Designing a minibinder against a phosphate transport regulator

How does a small protein grip a surface crowded with charge? Charged side chains are already comfortable in water, so a binder has to repay them for any water it displaces. Our target, a phosphate transport regulator from Gammaproteobacteria, poses this problem with a helical site where arginines and lysines lie among aspartates, leucines and a threonine.

The target sequence is: MVSNNPILQMFARSPFKPMQEHIAKAQEAAAELKPFLEAVLNNDWDTAAAVQHRIAVIEGEADDMKRAIRQNLPSNLFLPVPRTDLLDLLRMQDKVANRAKDIAGMMLGRKMQIPETIQAEMVNFLDTAIQTTEQAVIALNELDELLAAGFRGHEVKVVEKLIDELDRLEHENDELERKLRTSLFAVERDMYAVDVIFLYRIIDDIGDLANYAQHVGSRLQLLLAR

We start from this 80-residue minibinder: GAEEISRRLLRRLRNARSNDEVRRIGRDYLRRFGKSRAGREAIVKALLDAFYEADDSGDPARDAHLDVLLELITEVEAAQ

In silico complex, binder last:
């Protein structure tokens, strides 16, 4: 008896569908960082713990999807792109979920206090990182139309514009990161050194969300060059 | 047979200390066993297993091999 494996059914419908479902799941984890940070800024640790739990569940689901995709990956004869390209994309996509979980876990575990003078900048920085992950979902969802066009013509230009917007968002996120670091530097002498170290670590980790999303775009660009 | 090729290759990949060593090992196996379809399939299996193990480990030193492992899989699958 052959049971219907949801991942195998997705590949049968579209060679990119499992990847699209995975990145959407990973982006859900990143998106939850918005209500998480709001709870942190309000010292609402009960809400922060509830949101952190949701992020951990979503990350676990994304990890399960990644493993199922790897187990059920068709041979190259039945794929429009090499399976190594899909594995590389999957790796980068999954890092978004992993990093979102790391951010929430660290901030909750320390009951992290963010200096009032940098709170608005932190929110803007996170919002832009989340926007970058949303753009990666949009770009990856366009792959079915790219395949239908044979990786040629108008659809290549559409995908290239979506990737250009990813690059723009990541650049904007980098600039917000630099400004946030300058603002934190201005107040760090009045803080415990360990608290400052973990704040710089969180800034790094939020920037990584945008970086991983941009790397998804870079890997899509390589598919266009094939 | 093919199972033995896969198992030996995976063991050597686990012990590799640099990307150059990973390339050398992979290309040696491709030269020696890559003329047959069964040999190529055995090599790809070991390379994929090494990739999954390194990616799942979270170890930055093993993470450094991931791109080379994908490169080698592409080389083996492109071989006739």

The binder meets the target with its third and fourth helices. Every structure and binding effect here comes from computer prediction, not measurement. Each mutant is made from, and compared with, the best design so far, which we call the working design.

We begin on binder helix 4 with leucine 66 to glutamine. The leucine rests against the target's Arg91. Predicted binding is essentially unchanged, and we keep leucine. Glutamine lies against the same arginine, so this contact apparently does not require a purely hydrophobic side chain.

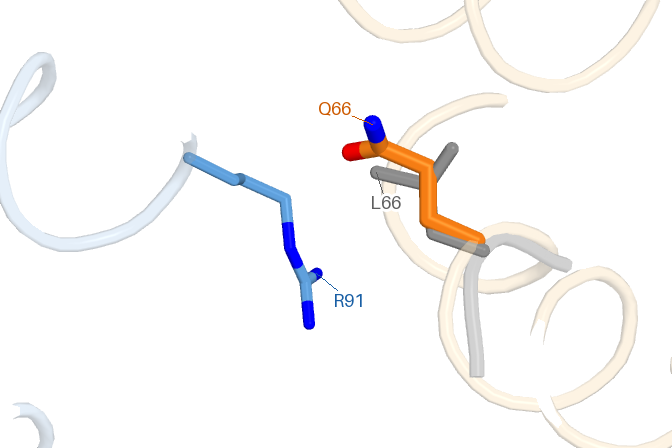
Leucine 66 to glutamine beside target Arg91, with the old side chain gray, the new one orange and target residues blue. These views use one predicted model apiece and draw its polar contacts as dashes; the text goes by what most predictions agree on, which may be fewer bonds.

One turn along, we change leucine 70 to tyrosine. This leucine touches the target's Thr84, Leu87 and Asp88. Predicted affinity is lower. Tyrosine hydrogen-bonds to Asp88 but leaves Leu87, and the binder's Asp55 and Asp63 lose salt bridges to target Lys66 and Lys95, respectively. The larger ring may nudge the helices out of position.

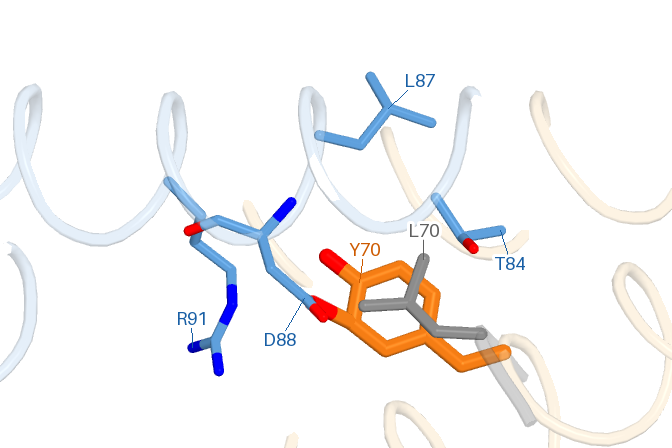
Leucine 70 to tyrosine, with target Thr84, Leu87, Asp88 and Arg91.

On helix 3, the replacement is aspartate 56 to glycine. The aspartate forms salt bridges with the target's Lys66, Arg67 and Arg70. Predicted binding is reduced. Glycine makes no lasting contact, which probably leaves this positive cluster short of a partner, and its flexibility may also loosen the helix.

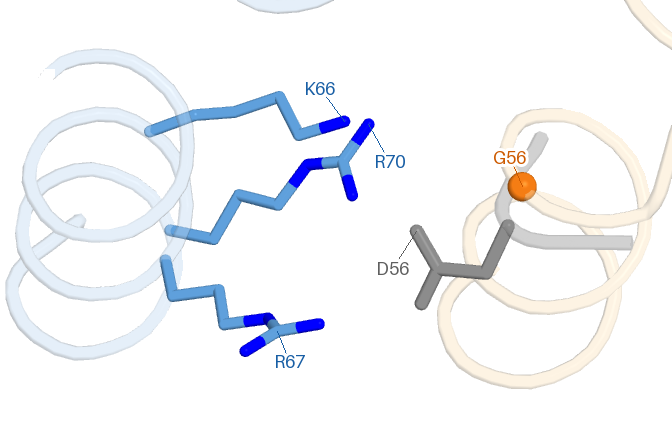
Aspartate 56 to glycine, with target Lys66, Arg67 and Arg70.

Next is tyrosine 52 to tryptophan, where the helix 3 tyrosine lies against target Arg70 and Leu87. The mutant has lower predicted affinity. Tryptophan touches both residues too, but the binder's Asp55 loses its salt bridge to Arg70, suggesting that the bulkier ring disturbs the arrangement around that arginine.

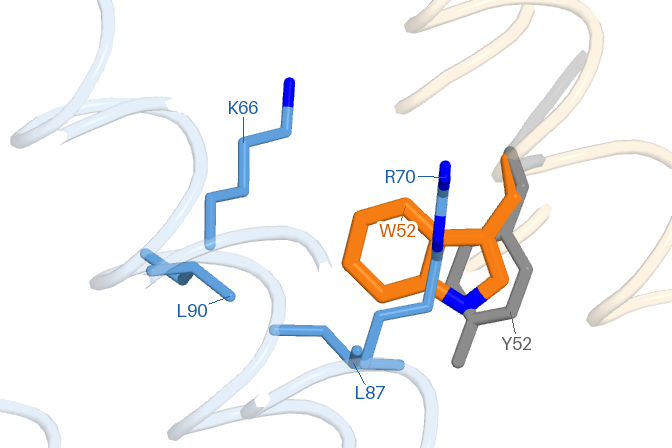
Tyrosine 52 to tryptophan, with target Lys66, Arg70, Leu87 and Leu90.

Back on helix 4, we try threonine 74 to aspartate. The threonine hydrogen-bonds to the target's Thr84. Predicted binding is improved, and Asp74 enters the working design. It keeps the hydrogen bond and also nestles against Thr84, whose hydroxyl may find a better partner in a charged carboxylate.

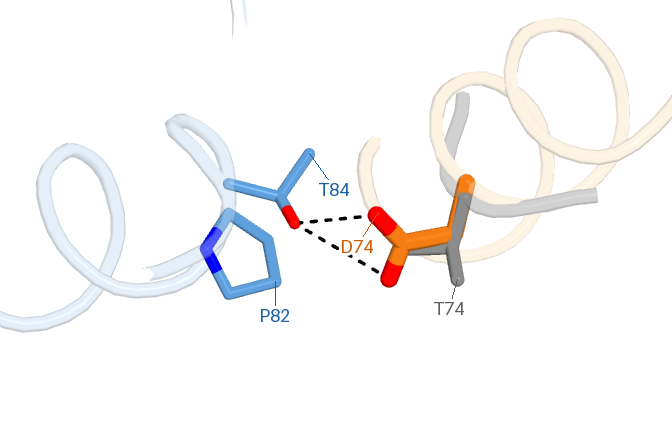
Threonine 74 to aspartate, with target Pro82 and Thr84.

Now take leucine 66 to glutamate, again replacing the leucine that rests on target Arg91. Predicted affinity is higher, so Glu66 is carried forward. Glutamate preserves the packing and adds a salt bridge to Arg91, while the binder's Asp63 gains a backbone hydrogen bond with that arginine. Since the similarly shaped glutamine made no difference, charge is the likely benefit.

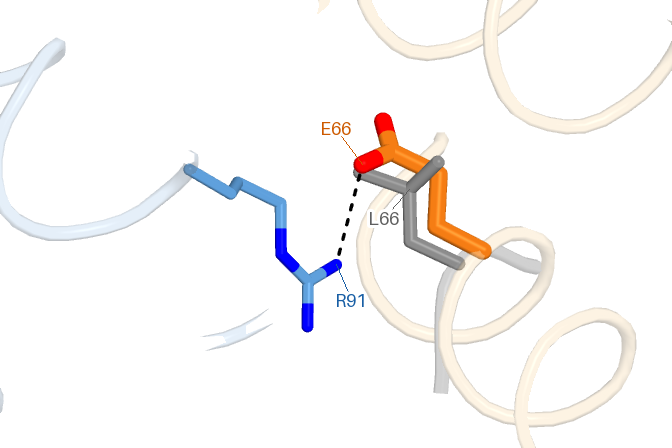
Leucine 66 to glutamate, beside target Arg91.

Our next mutant is tyrosine 52 to glutamine. In the working design, the tyrosine touches target Arg70 and Leu87 and also hydrogen-bonds to the Arg70 backbone. This reduces predicted binding. Glutamine retains only the packing against Arg70. Elsewhere, binder Asp55 loses contact with target Arg91, and binder Glu77 with target Asn76. A slender amide seems unable to cover the same surface as the ring.

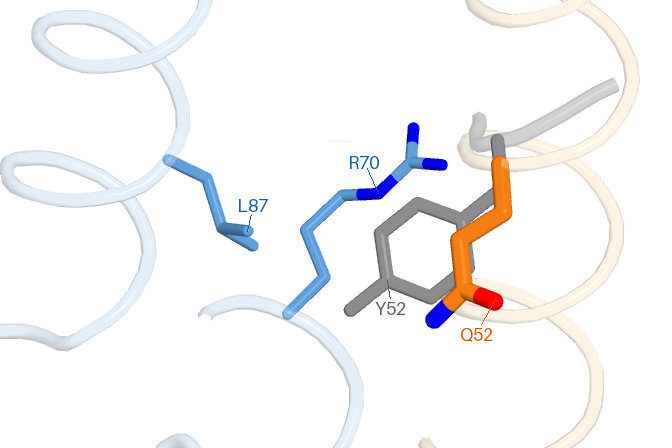
Tyrosine 52 to glutamine, with target Arg70 and Leu87.

Consider aspartate 55 to arginine, on helix 3. The aspartate pairs with the target's Lys66 and Arg70 and leans on Arg91. Predicted affinity is far lower. The binder docks differently, with the new arginine hydrogen-bonding to the backbone of target Gln71 and Leu73, close to the like charge of Arg83. Repulsion from the positive cluster probably disfavors the original placement.

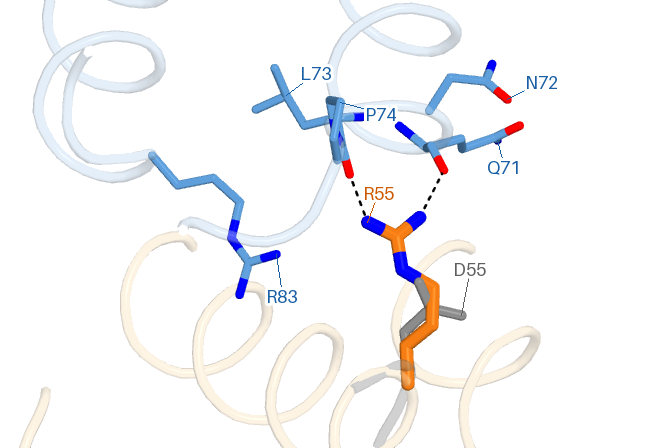
Aspartate 55 to arginine, with the old binder laid onto the new pose, near target Gln71, Leu73 and Arg83.

On the same helix, we change phenylalanine 51 to tryptophan. The phenylalanine currently sits against target Leu87. Predicted binding is reduced. Tryptophan reaches both Leu87 and Arg91, but the binder's Asp55 loses its own contact with Arg91. The larger ring may gain its contact at a neighbor's expense.

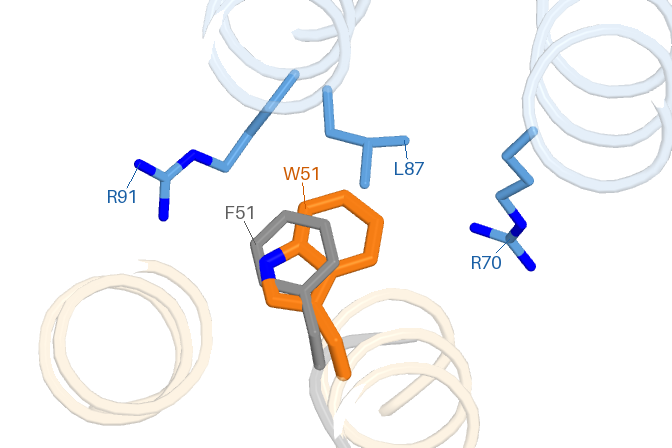
Phenylalanine 51 to tryptophan, with target Arg70, Leu87 and Arg91.

Near the end of helix 4 comes glutamate 77 to valine. The glutamate hydrogen-bonds to target Asn76 and forms a salt bridge with Arg83. Predicted affinity comes out lower. Valine finds no stable partner, presumably because it is short and uncharged, and binder Asp55 again loses touch with target Arg91.

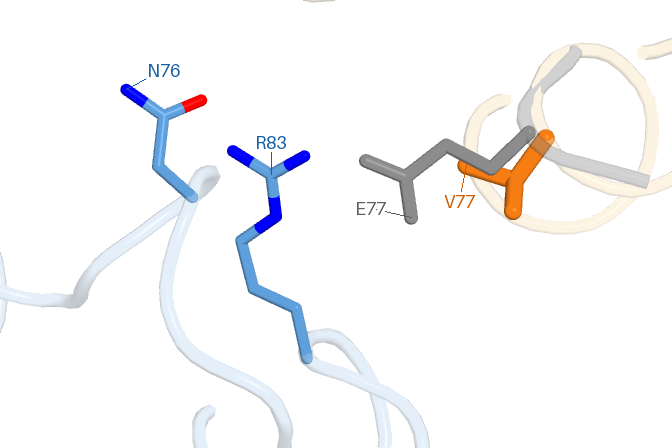
Glutamate 77 to valine, with target Asn76 and Arg83.

What about glutamate 77 to lysine, starting from the same contacts with target Asn76 and Arg83? Here too, predicted binding is reduced. Lysine only grazes target Pro82, and binder Tyr52 loses its hydrogen bond to the target backbone. Together with valine, this suggests that the position needs negative charge, and that length alone will not do.

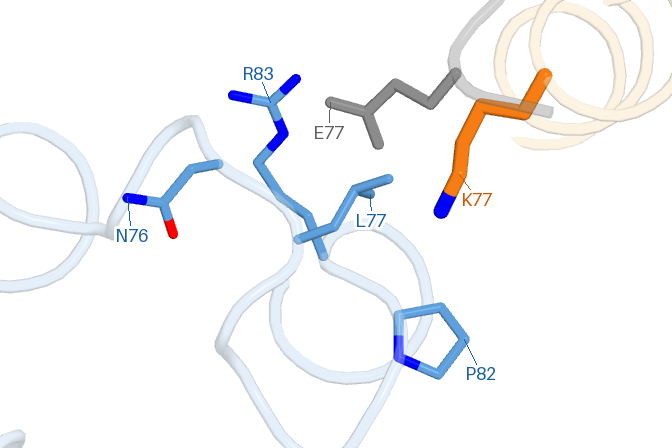
Glutamate 77 to lysine, with target Asn76, Leu77, Pro82 and Arg83.

Toward the other end of helix 4, we try aspartate 63 to glutamine. The aspartate has a salt bridge to target Lys95 and a backbone hydrogen bond with Arg91. Predicted binding is about unchanged, and aspartate stays. Glutamine has no persistent target contact, while binder Tyr52 loses its hydrogen bond and Asp55 its contact with target Arg91. The contacts do not explain why these losses cost so little.

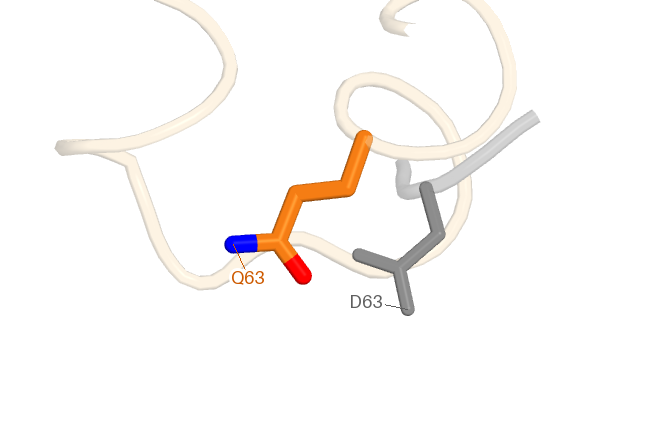
Aspartate 63 to glutamine, with the old binder laid onto the new pose and no target residue close enough to draw.

We return to helix 3 for tyrosine 52 to leucine. Recall that the tyrosine contacts target Arg70 and Leu87 and bonds to the Arg70 backbone. Predicted binding is greatly reduced. Leucine touches only Arg70, and the binder shifts on the target. With tryptophan and glutamine also falling short, tyrosine's particular shape, a flat ring tipped with a hydroxyl, seems to matter.

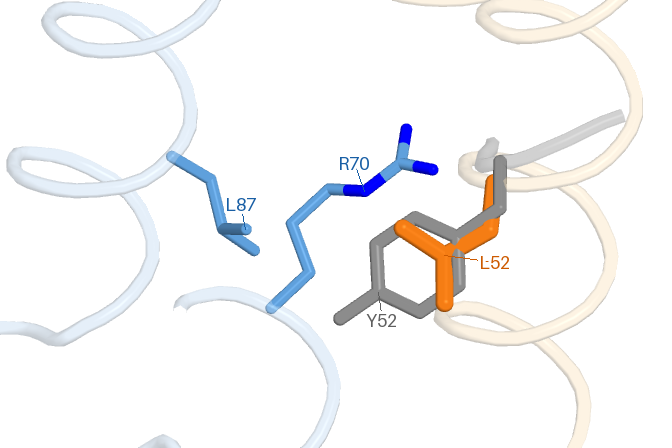
Tyrosine 52 to leucine, with target Arg70 and Leu87.

The next replacement is aspartate 67 to asparagine, on helix 4. The aspartate forms a salt bridge with target Arg91 but sits near the negative Asp88. Predicted binding is effectively unchanged, so we retain aspartate. Asparagine hydrogen-bonds to Arg91, while binder Asp63 loses its backbone bond with that residue. Giving up an attraction and relieving a repulsion may roughly cancel.

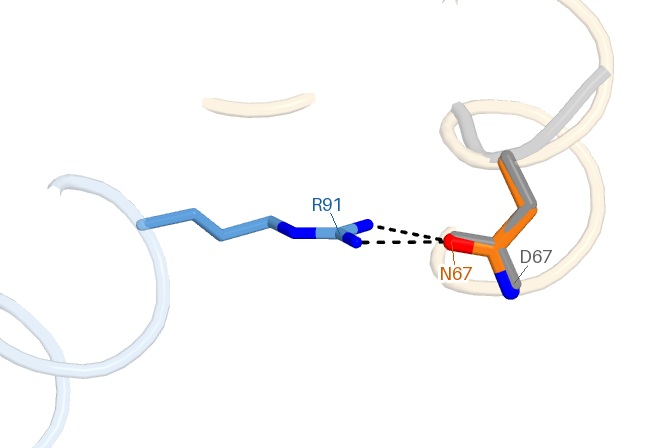
Aspartate 67 to asparagine, beside target Arg91.

Now we change aspartate 55 to tryptophan, replacing the residue that bridges target Lys66 and Arg70 and touches Arg91. Predicted affinity is higher, and Trp55 joins the working design. Its ring lies against target Lys66, Arg70, Leu90, Arg91 and Asp94, and donates a hydrogen bond to Asp94. Lysine and arginine have long hydrocarbon stems, so even a charged patch can cradle an aromatic ring. That fit apparently outweighs the loss of the aspartate's salt bridges, the backbone hydrogen bonds involving binder Tyr52 and Asp63, and the contact of binder Leu70 with target Leu87.

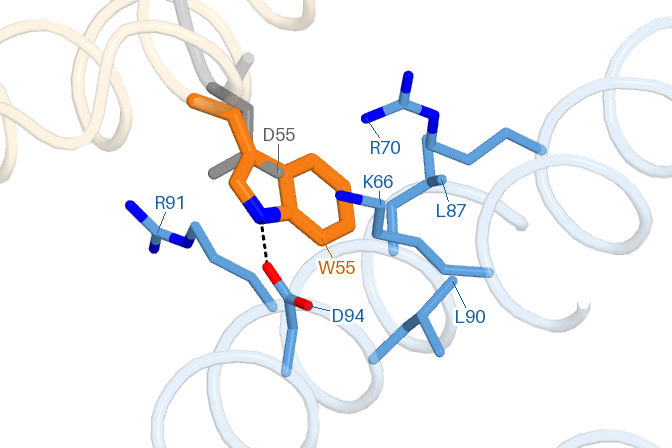
Aspartate 55 to tryptophan, with target Lys66, Arg70, Leu87, Leu90, Arg91 and Asp94.

From there we try tryptophan 55 to alanine, replacing the ring that sits among those stems and bonds to target Asp94. The result is much lower predicted affinity. Alanine makes no sustained contact with the target, most likely because a methyl group cannot reach it.

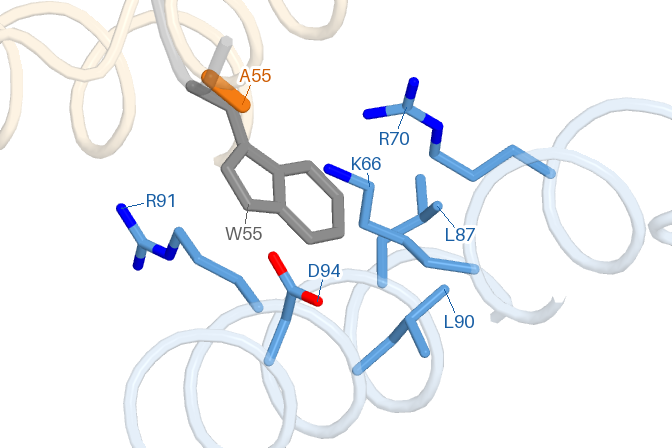
Tryptophan 55 to alanine, with target Lys66, Arg70, Leu87, Leu90, Arg91 and Asp94.

Tryptophan 55 to phenylalanine starts from the same packing and the same hydrogen bond. Predicted binding is again sharply reduced. Phenylalanine still touches target Lys66, Leu90, Arg91 and Asp94, but misses Arg70 and cannot donate the hydrogen bond. Binder Leu70 regains target Leu87, while binder Asp56 loses its salt bridge to Arg67. Tryptophan's size and its ring NH may both matter, although this mutant cannot separate them.

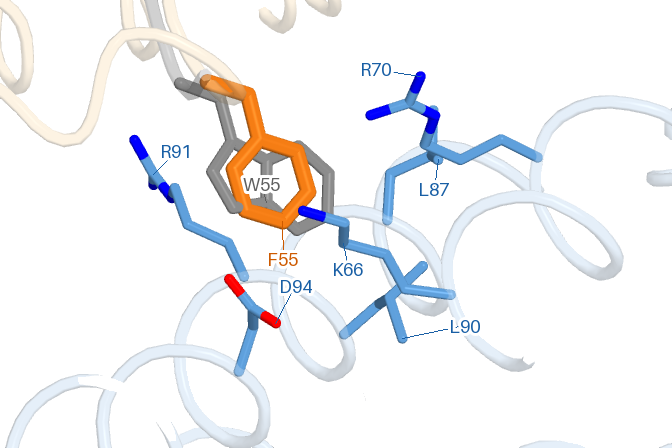
Tryptophan 55 to phenylalanine, with target Lys66, Arg70, Leu87, Leu90, Arg91 and Asp94.

On helix 4, we change aspartate 67 to tyrosine. The aspartate still pairs with target Arg91, close to Asp88. Predicted affinity is lower. Tyrosine settles against nothing on the target. Asparagine kept a bond to Arg91 and was tolerated, so a compact polar partner for that arginine seems to be what counts.

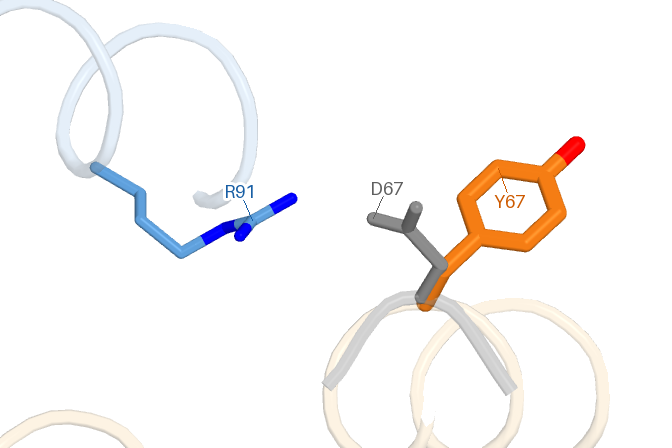
Aspartate 67 to tyrosine, beside target Arg91.

The best design overall carries threonine 74 to aspartate, leucine 66 to glutamate and aspartate 55 to tryptophan. Its predicted binding is greatly improved over the start, and its interface is modelled with confidence.

Its sequence is: GAEEISRRLLRRLRNARSNDEVRRIGRDYLRRFGKSRAGREAIVKALLDAFYEAWDSGDPARDAHEDVLLELIDEVEAAQ

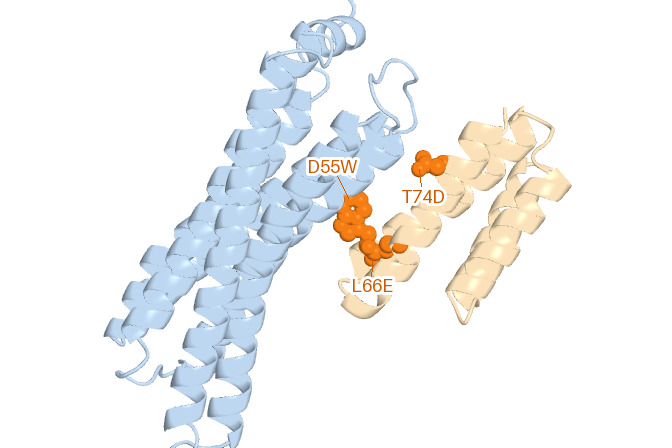
The final complex, with the target pale blue, the binder pale orange and side chains that differ from the start as orange spheres.

So what does this target want from a binder? On helix 3, the predictions favor tryptophan at 55, lying among the target's lysine and arginine stems and Leu90 while bonding to Asp94. Around it they favor phenylalanine at 51, tyrosine at 52 against target Arg70 and Leu87, and aspartate at 56 facing Lys66, Arg67 and Arg70.

On helix 4, they favor well-placed acids: glutamate at 66 for target Arg91, aspartate at 74 for Thr84, and glutamate at 77 for Arg83. The binder's Leu70 and the untested Ile73 supply packing around target Thr84. Position 67 accepts aspartate or asparagine, and position 63 tolerates glutamine.

The predictions argue against positive charge at 55 or 77, larger rings at 51 and 52, and tyrosine at 67 or 70. They also discourage giving up the ring at 52, trimming the tryptophan at 55, or removing the acids at 56 and 77. What they favor is a closely fitted aromatic patch, supported by acids that each have a partner on the target.